# Fitting a two-helix minibinder to a glyoxalase-family protein

How can a small helical protein cover a surface that mixes oily side chains with acids and amides? Burying the first is favorable, but the others pay for lost water unless they find a polar partner. The surface here belongs to a glyoxalase/bleomycin resistance protein/dioxygenase from Cyanophyceae, and the binder has 64 residues.

Target sequence: MWLKAIDHIQVTSTPDLETAMLFFYGQALGLAEIPKPASLSAVGAWYQLGNTQVHIATETEIHNAQSRRHIAFEVENLETFRQHLQNLKVEIIPDRQPLANCDRFYLRDPAGNRIEILELKTDIRST

Starting binder: GIEDMTEAELRAEIRQALRTMGALYRKEAEGTLNPADARELAEAEERYEELEKELRRKRRRRRQ

Structure prediction before any mutation:
């Protein structure tokens, strides 16, 4: 196989929403910030999630709110995470098309990027 | 004062407040947030909001 993994994902924001985006990804979602190379702009931030990075960058014009493009994040306990987000006043968008193998809901970050949050249903049978 | 800070200085202070909040939210999730930590978290949250308001205010003035 030619491809090995997704190295990183970039989402964008207008400059005026940049610090709100950093709060959302770093504090609301709880991603760990990592340093950016010194040769790159100090605007935005990079975050680590397992072997994949999430990069926040800025653009002068965005049209995220009308798009269905999204990142899907897996969590271990969906209801605990839902409560955490609600305590931070993050709007939860319900799943309108349930799947048999997971529970999920959706978010929009401050710049309107769509995010899916899911927990896989474990079919563990023990005797 | 906060009113005399440049946009770059405000961003730097916001970044510092966010780092403080992130570390303390992790303690909260682990159940190790003591009362001193809780006060520090509340102070960081309040400072973050204050800095964000001033940053938005300076950006509005620049556009005029």
């Amino acid at each position: 196989m030619w491809l090995k993994a997704i190295d990183h994902i970039q989402v964008t924001s207008t400059p005026d929403l940049e610090t709100a985006m950093l709060f959302f990804y770093g504090q609301a979602l709880g991603l760990a910030e990592i340093p950016k190379p010194a040769s790159l702009s100090a605007v935005g931030a990079w975050y680590q999630l397992g072997n994949t990075q999430v990069h926040i960058a800025t653009e002068t014009e965005i049209h995220n709110a009308q798009s269905r493009r999204h990142i899907a994040f897996e969590v271990e306990n969906l209801e605990t995470f839902r409560q955490h987000l609600q305590n931070l006043k993050v709007e939860i968008i319900p799943d309108r098309q349930p799947l048999a193998n997971c529970d999920r809901f959706y978010l929009r970050d401050p710049a309107g990027n769509r995010i899916e949050i899911l927990e896989l249903k474990t079919d563990i049978r023990s005797t | 004062g906060i009113e005399d800070m440049t946009e770059a200085e405000l961003r730097a202070e916001i970044r510092q407040a966010l780092r403080t909040m992130g570390a303390l939210y992790r303690k909260e999730a682990e159940g190790t947030l003591n009362p001193a930590d809780a006060r520090e978290l509340a102070e960081a949250e309040e400072r973050y909001e204050e800095l964000e308001k001033e940053l938005r205010r300076k950006r509005r003035r620049r556009r005029q």

All structures here are computed, and each effect reflects a prediction model's assessment of the interface, not a measurement. Every mutation is made in the binder, on the running best, which changes only when a design beats it.

## The second helix and its surroundings

What follows from changing glutamate 28 to glutamine, glutamate 52 to aspartate and arginine 59 to methionine? Glu28 has no steady contact, while Glu52 hydrogen-bonds to target Thr19 and Arg59 to the backbone of target Asp16. The design comes out behind in the prediction. Both bonds disappear, the binder shifts, and its Arg11 loses a salt bridge to target Glu18. These losses probably outweigh the bridge that binder Arg15 gains there.

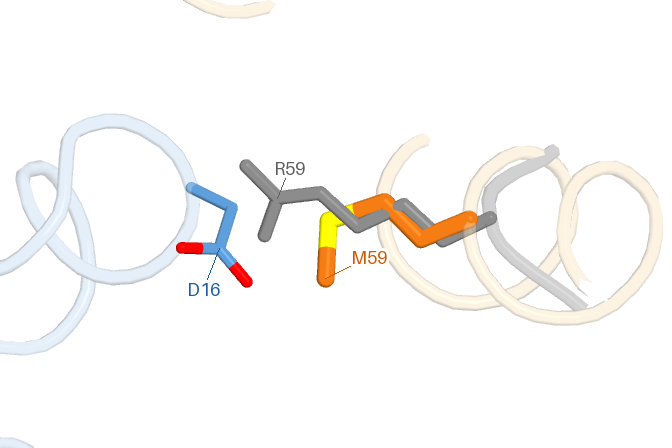
Arginine 59 to methionine near target Asp16, with the old binder laid onto the new pose; old side chains are gray, new ones orange and target residues blue. These views use one predicted model apiece and draw its polar contacts as dashes; the text counts only contacts that most of the models share.

What about arginine 56 to lysine, at a position with no lasting target contact? Predicted affinity rises, making this the running best. Lysine has no steady partner either, so the contacts leave the gain unexplained.

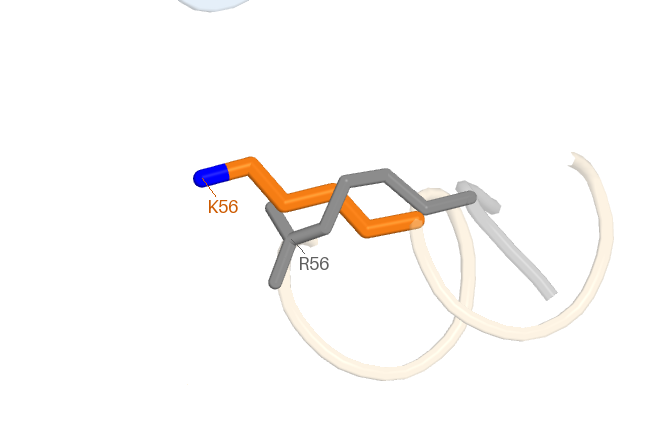
Arginine 56 to lysine, with no target residue close enough to draw.

## Around target Glu33, Thr19 and Phe23

How do arginine 15 to methionine, arginine 19 to phenylalanine and tyrosine 48 to isoleucine fare? Both arginines pair with target Glu33, Arg15 also lies against target Leu22, and Tyr48 rests on target Phe23. The design is predicted to bind far worse, with no reliable placement on the target. Removing both positive partners of Glu33 is a plausible cause.

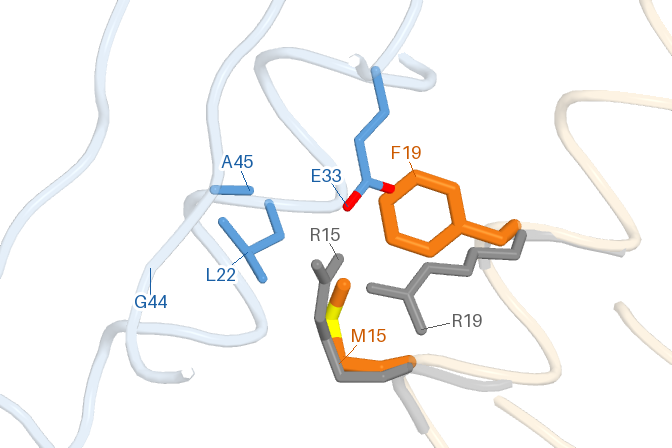
Arginine 15 to methionine and arginine 19 to phenylalanine, laid onto the earlier pose near target Leu22 and Glu33.

What happens with arginine 19 to lysine, glutamate 52 to lysine and leucine 55 to lysine? Arg19 pairs with target Glu33, Glu52 bonds to target Thr19, and Leu55 grazes that threonine. Predicted affinity falls steeply, and the binder's position becomes uncertain. Lysine cannot accept a hydrogen bond as glutamate does, which may contribute.

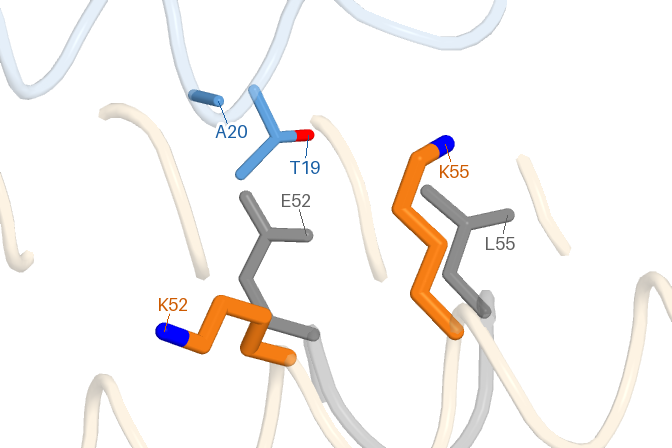
Glutamate 52 to lysine and leucine 55 to lysine beside target Thr19 and Ala20.

Consider arginine 11 to glutamine, arginine 15 to lysine and leucine 18 to phenylalanine: what changes? Arg11 engages target Glu18 and the Ala42 backbone, Arg15 meets target Leu22 and Glu33, and Leu18 covers target Leu22, Phe23 and Gln27. This is a much poorer predicted binder. In a shifted pose, Phe18 also reaches target Thr19 and Lys15 keeps its salt bridge, but Gln11 offers target Glu18 only a hydrogen bond. Binder Arg19 lets go of target Glu33 too, so weakened charge pairing may be responsible.

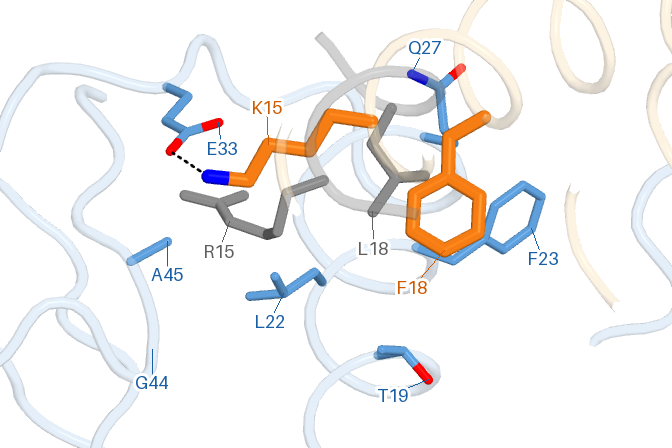
Leucine 18 to phenylalanine and arginine 15 to lysine among target Leu22, Phe23, Gln27 and Glu33.

Where do leucine 18 to glutamate, arginine 19 to phenylalanine and arginine 59 to isoleucine lead? Leu18 sits on the target's Leu22–Phe23 patch, Arg19 pairs with target Glu33, and Arg59 bonds to the backbone of target Pro15 and Asp16. The combination is predicted to be severely damaging. No dependable pose emerges, perhaps because it is costly to bury a carboxylate on an oily patch.

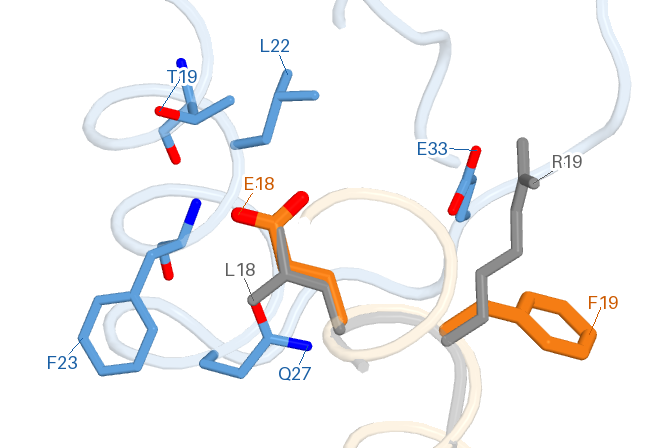
Arginine 19 to phenylalanine and leucine 18 to glutamate, laid onto the earlier pose near target Leu22, Phe23 and Glu33.

And leucine 18 to phenylalanine, asparagine 34 to threonine and tyrosine 48 to leucine? Leu18 and Tyr48 both touch target Phe23, while Asn34 sits in a loop without steady contacts. The design comes out far behind in the prediction. The model cannot place it convincingly, leaving no contacts to explain why.

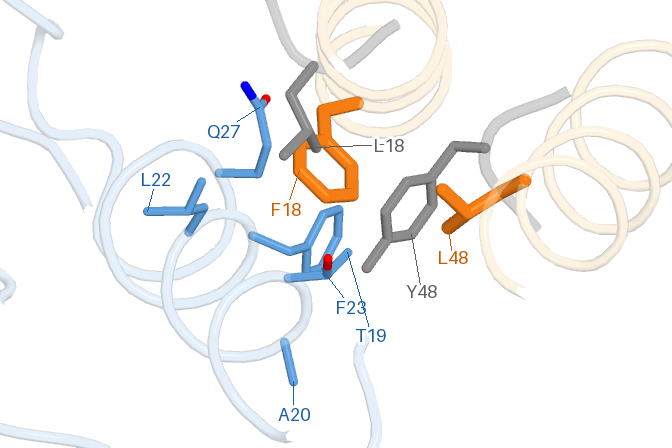
Leucine 18 to phenylalanine and tyrosine 48 to leucine near target Thr19, Leu22 and Phe23.

What comes of leucine 18 to phenylalanine, glutamate 28 to methionine and alanine 29 to aspartate? Of the old residues, only Leu18 steadily touches the target, at Leu22, Phe23 and Gln27. The design is a better predicted binder and becomes the running best. Phe18 spreads over target Thr19, Leu22 and Phe23, Met28 leans on target Asn87, and Asp29 hydrogen-bonds to target His84 and Asn87. Binder Tyr25 moves onto target Phe23 and Leu88, while binder Arg19 gives up its salt bridge. The wider footprint probably helps, though no single mutation can claim the credit.

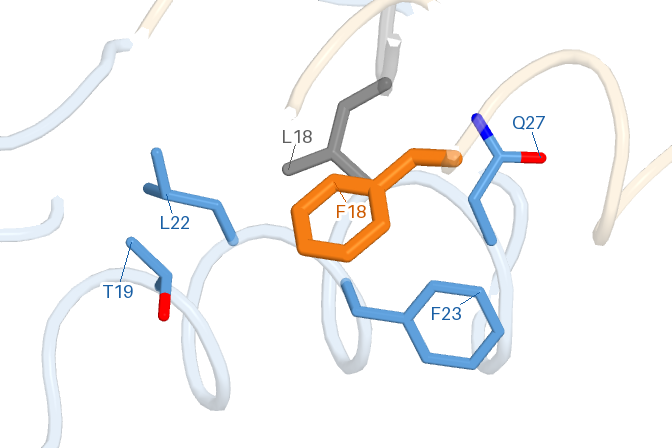
Leucine 18 to phenylalanine against target Thr19, Leu22, Phe23 and Gln27.

What does glutamate 52 to aspartate do alone, where the glutamate bonds to target Thr19? It is predicted to be advantageous and is carried forward. The bond remains, and the shorter side chain may lose less freedom in forming it. The same mutation made no such bond in the opening design, so context seems to matter.

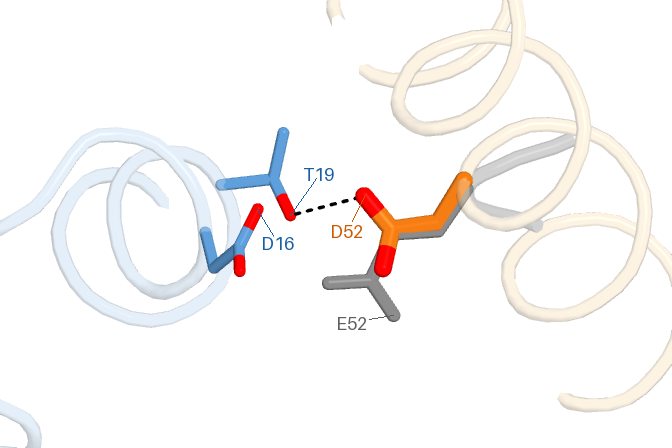
Glutamate 52 to aspartate beside target Asp16 and Thr19.

## Along the first helix and its neighbors

How does the interface respond to arginine 19 to glutamine, tyrosine 25 to histidine and aspartate 29 to arginine? Arg19 now only brushes target Gln27, Tyr25 covers target Phe23 and Leu88, and Asp29 bonds to target His84 and Asn87. Predicted affinity falls sharply. His25 merely skims target Gln27, the other new residues find no partner, and binder Met28 leaves target Asn87. This end of the helix appears to lose its hold.

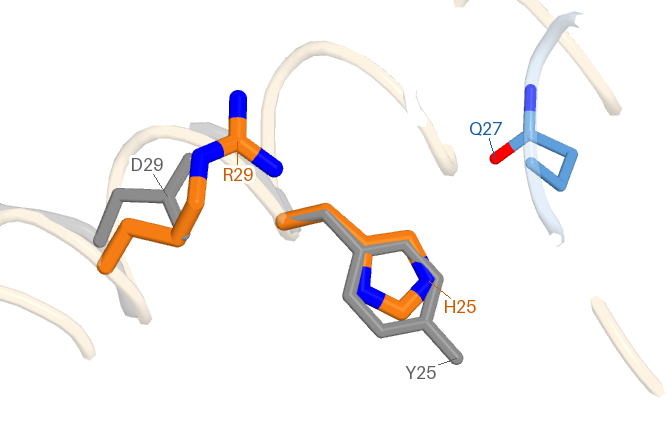
Tyrosine 25 to histidine and aspartate 29 to arginine near target Gln27, with the old binder laid onto the new pose.

What results from arginine 11 to methionine, isoleucine 14 to methionine and arginine 15 to methionine? The arginines pair with target Glu18 and Glu33 respectively, and Ile14 touches target Thr19. The design is predicted to bind much worse and has no trustworthy pose. Methionine is long but uncharged, so the missing salt bridges are likely culprits.

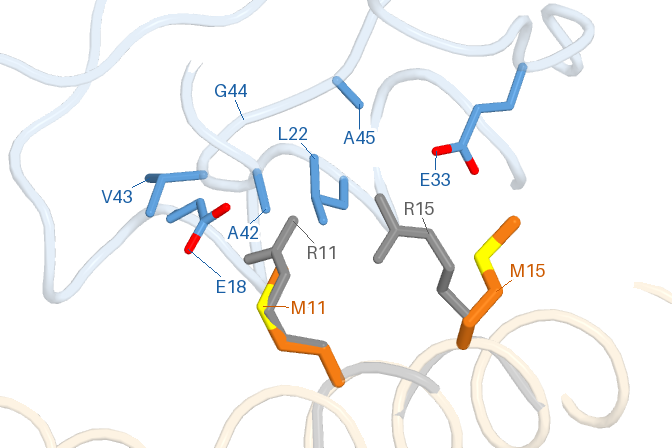
Arginine 11 to methionine and arginine 15 to methionine, laid onto the earlier pose near target Glu18 and Glu33.

What of isoleucine 14 to leucine, methionine 21 to alanine and arginine 26 to glutamine? In order, the old residues touch target Thr19, rest on Phe23 and graze Gln27. The design lands well behind in the prediction. Leu14 keeps its contact, Gln26 has none, and Ala21 hardly reaches target Phe23, probably leaving that ring poorly covered. Binder Tyr48 also loses a hydrogen bond to target Thr19.

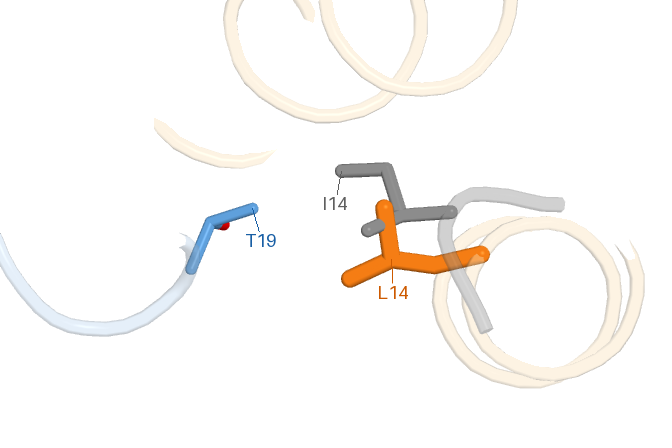
Isoleucine 14 to leucine beside target Thr19.

How do aspartate 29 to leucine, tyrosine 48 to histidine and lysine 56 to asparagine compare? Asp29 bonds to target His84 and Asn87, Tyr48 to target Thr19, and Lys56 by now to the backbone of target Asp16. Together they are predicted to be highly damaging. Leu29 nestles against target Thr80 and His84, but all those hydrogen bonds vanish, which likely explains the drop.

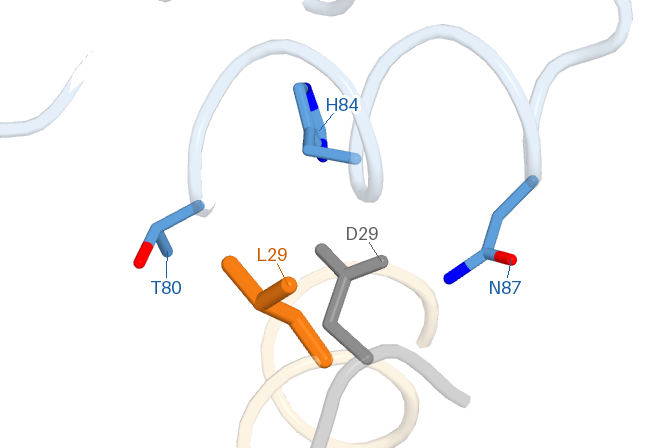
Aspartate 29 to leucine near target Thr80, His84 and Asn87.

What happens when aspartate 29 to tyrosine is the only change at the residue bonding to target His84 and Asn87? The result is a far poorer predicted binder. The ring touches His84 without either bond, and binder Met28 slips off Asn87. Like the arginine and leucine designs, this suggests that bulk cannot replace a compact hydrogen-bond acceptor here.

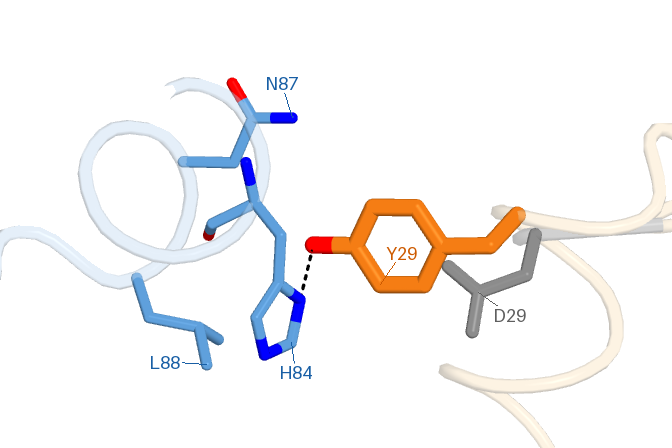
Aspartate 29 to tyrosine near target His84, Asn87 and Leu88, with the old binder laid onto the new pose.

## Across both helices

What is the effect of arginine 11 to proline, tyrosine 25 to valine and aspartate 52 to threonine? Arg11 holds target Glu18 and the backbone of Ala42 and Gly44, Tyr25 covers target Phe23 and Leu88, and Asp52 bonds to target Thr19. Predicted affinity falls a long way, and the docking is unresolved. Proline may disrupt the helix, and valine is probably too short to replace the ring.

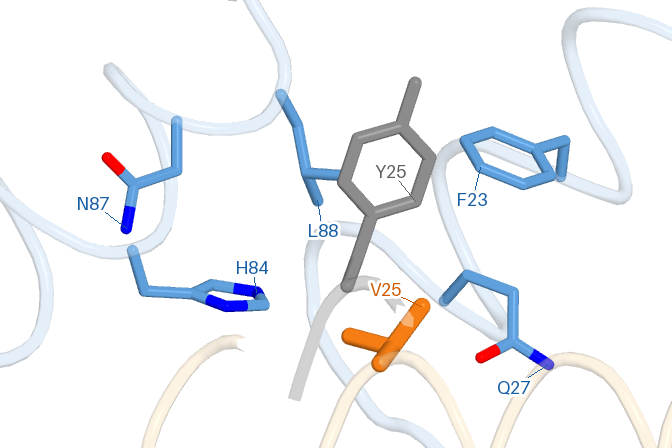
Tyrosine 25 to valine near target Phe23, Asn87 and Leu88.

How about tyrosine 48 to leucine, lysine 53 to arginine and arginine 59 to phenylalanine? Tyr48 bonds to target Thr19, Lys53 has no steady partner, and Arg59 currently pairs with target Glu18. The design comes out ahead in the prediction and takes over as the running best. Leu48 lies against Thr19, while the other new residues make no lasting contact. Binder Arg11 trades its backbone bonds for packing on target Ala42 and Val43, and binder Arg15 bonds to the target's Gly44 backbone. This rearrangement may help, but the cause is unclear.

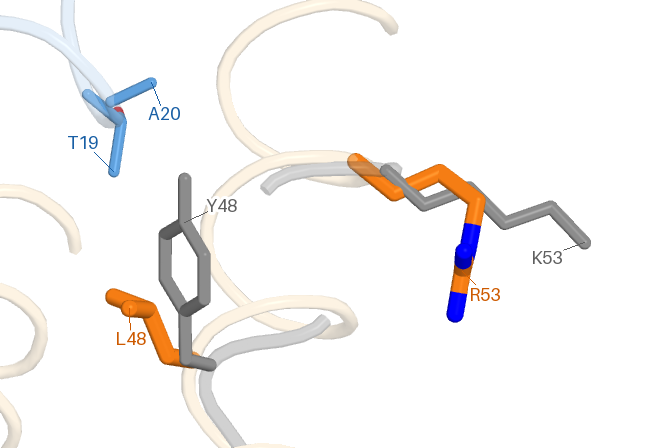
Tyrosine 48 to leucine and lysine 53 to arginine near target Thr19 and Ala20.

What do arginine 11 to phenylalanine, phenylalanine 18 to methionine and tyrosine 25 to arginine bring? Arg11 pairs with target Glu18, while the two rings share target Phe23 and its surroundings. The design is predicted to bind far worse. Phe11 touches target Glu18 without a salt bridge, Met18 keeps most of the old contacts, and Arg25 only skims the surface. The pose shifts and binder Asp29 leaves target His84, suggesting that both ends of the helix are disturbed.

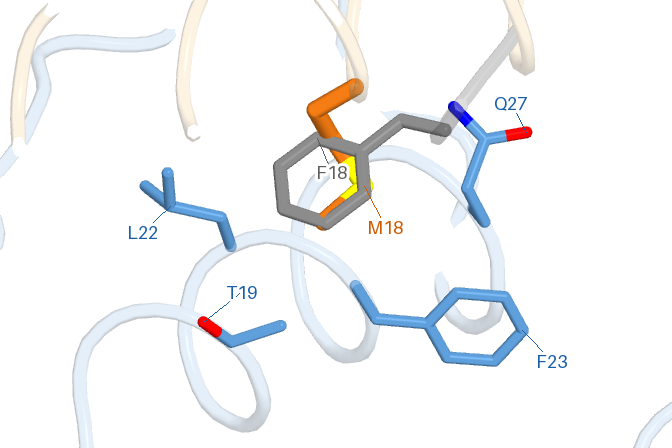
Phenylalanine 18 to methionine against target Thr19, Leu22, Phe23 and Gln27.

## What this surface asks of a binder

The best design overall carries Phe18, Met28, Asp29, Leu48, Asp52, Arg53, Lys56 and Phe59. It is a far better predicted binder than the start, with a confidently modelled interface.

Its sequence: GIEDMTEAELRAEIRQAFRTMGALYRKMDEGTLNPADARELAEAEERLEELDRELKRKFRRRRQ

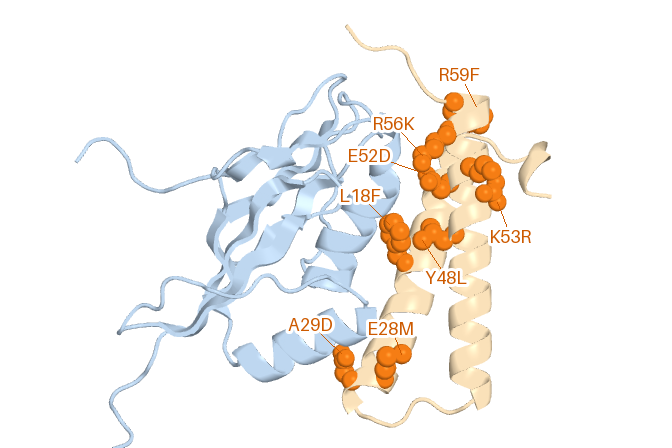
The final complex, with the target pale blue, the binder pale orange and side chains that differ from the start as orange spheres.

The predictions favor a first helix with a nonpolar middle and polar ends. Binder Arg11 and Arg15 meet target Glu18 and Glu33. Large side chains, binder Phe18, Met21 and Tyr25, cover target Phe23 and its neighbors. Binder Met28 rests on target Asn87, and Asp29 supplies a small acceptor for target His84 and Asn87. On the second helix, Leu48 and Asp52 flank target Thr19, and Lys56 reaches the backbone of target Asp16.

The predictions disfavor designs that remove the charges at binder positions 11 and 15, put charge at 18 or 25, shrink 21 or 25, or add bulk at 29. Only the preferences for Asp29 over tyrosine, Asp52 over glutamate and Lys56 over arginine rest on single mutations; the others are inferred from combinations.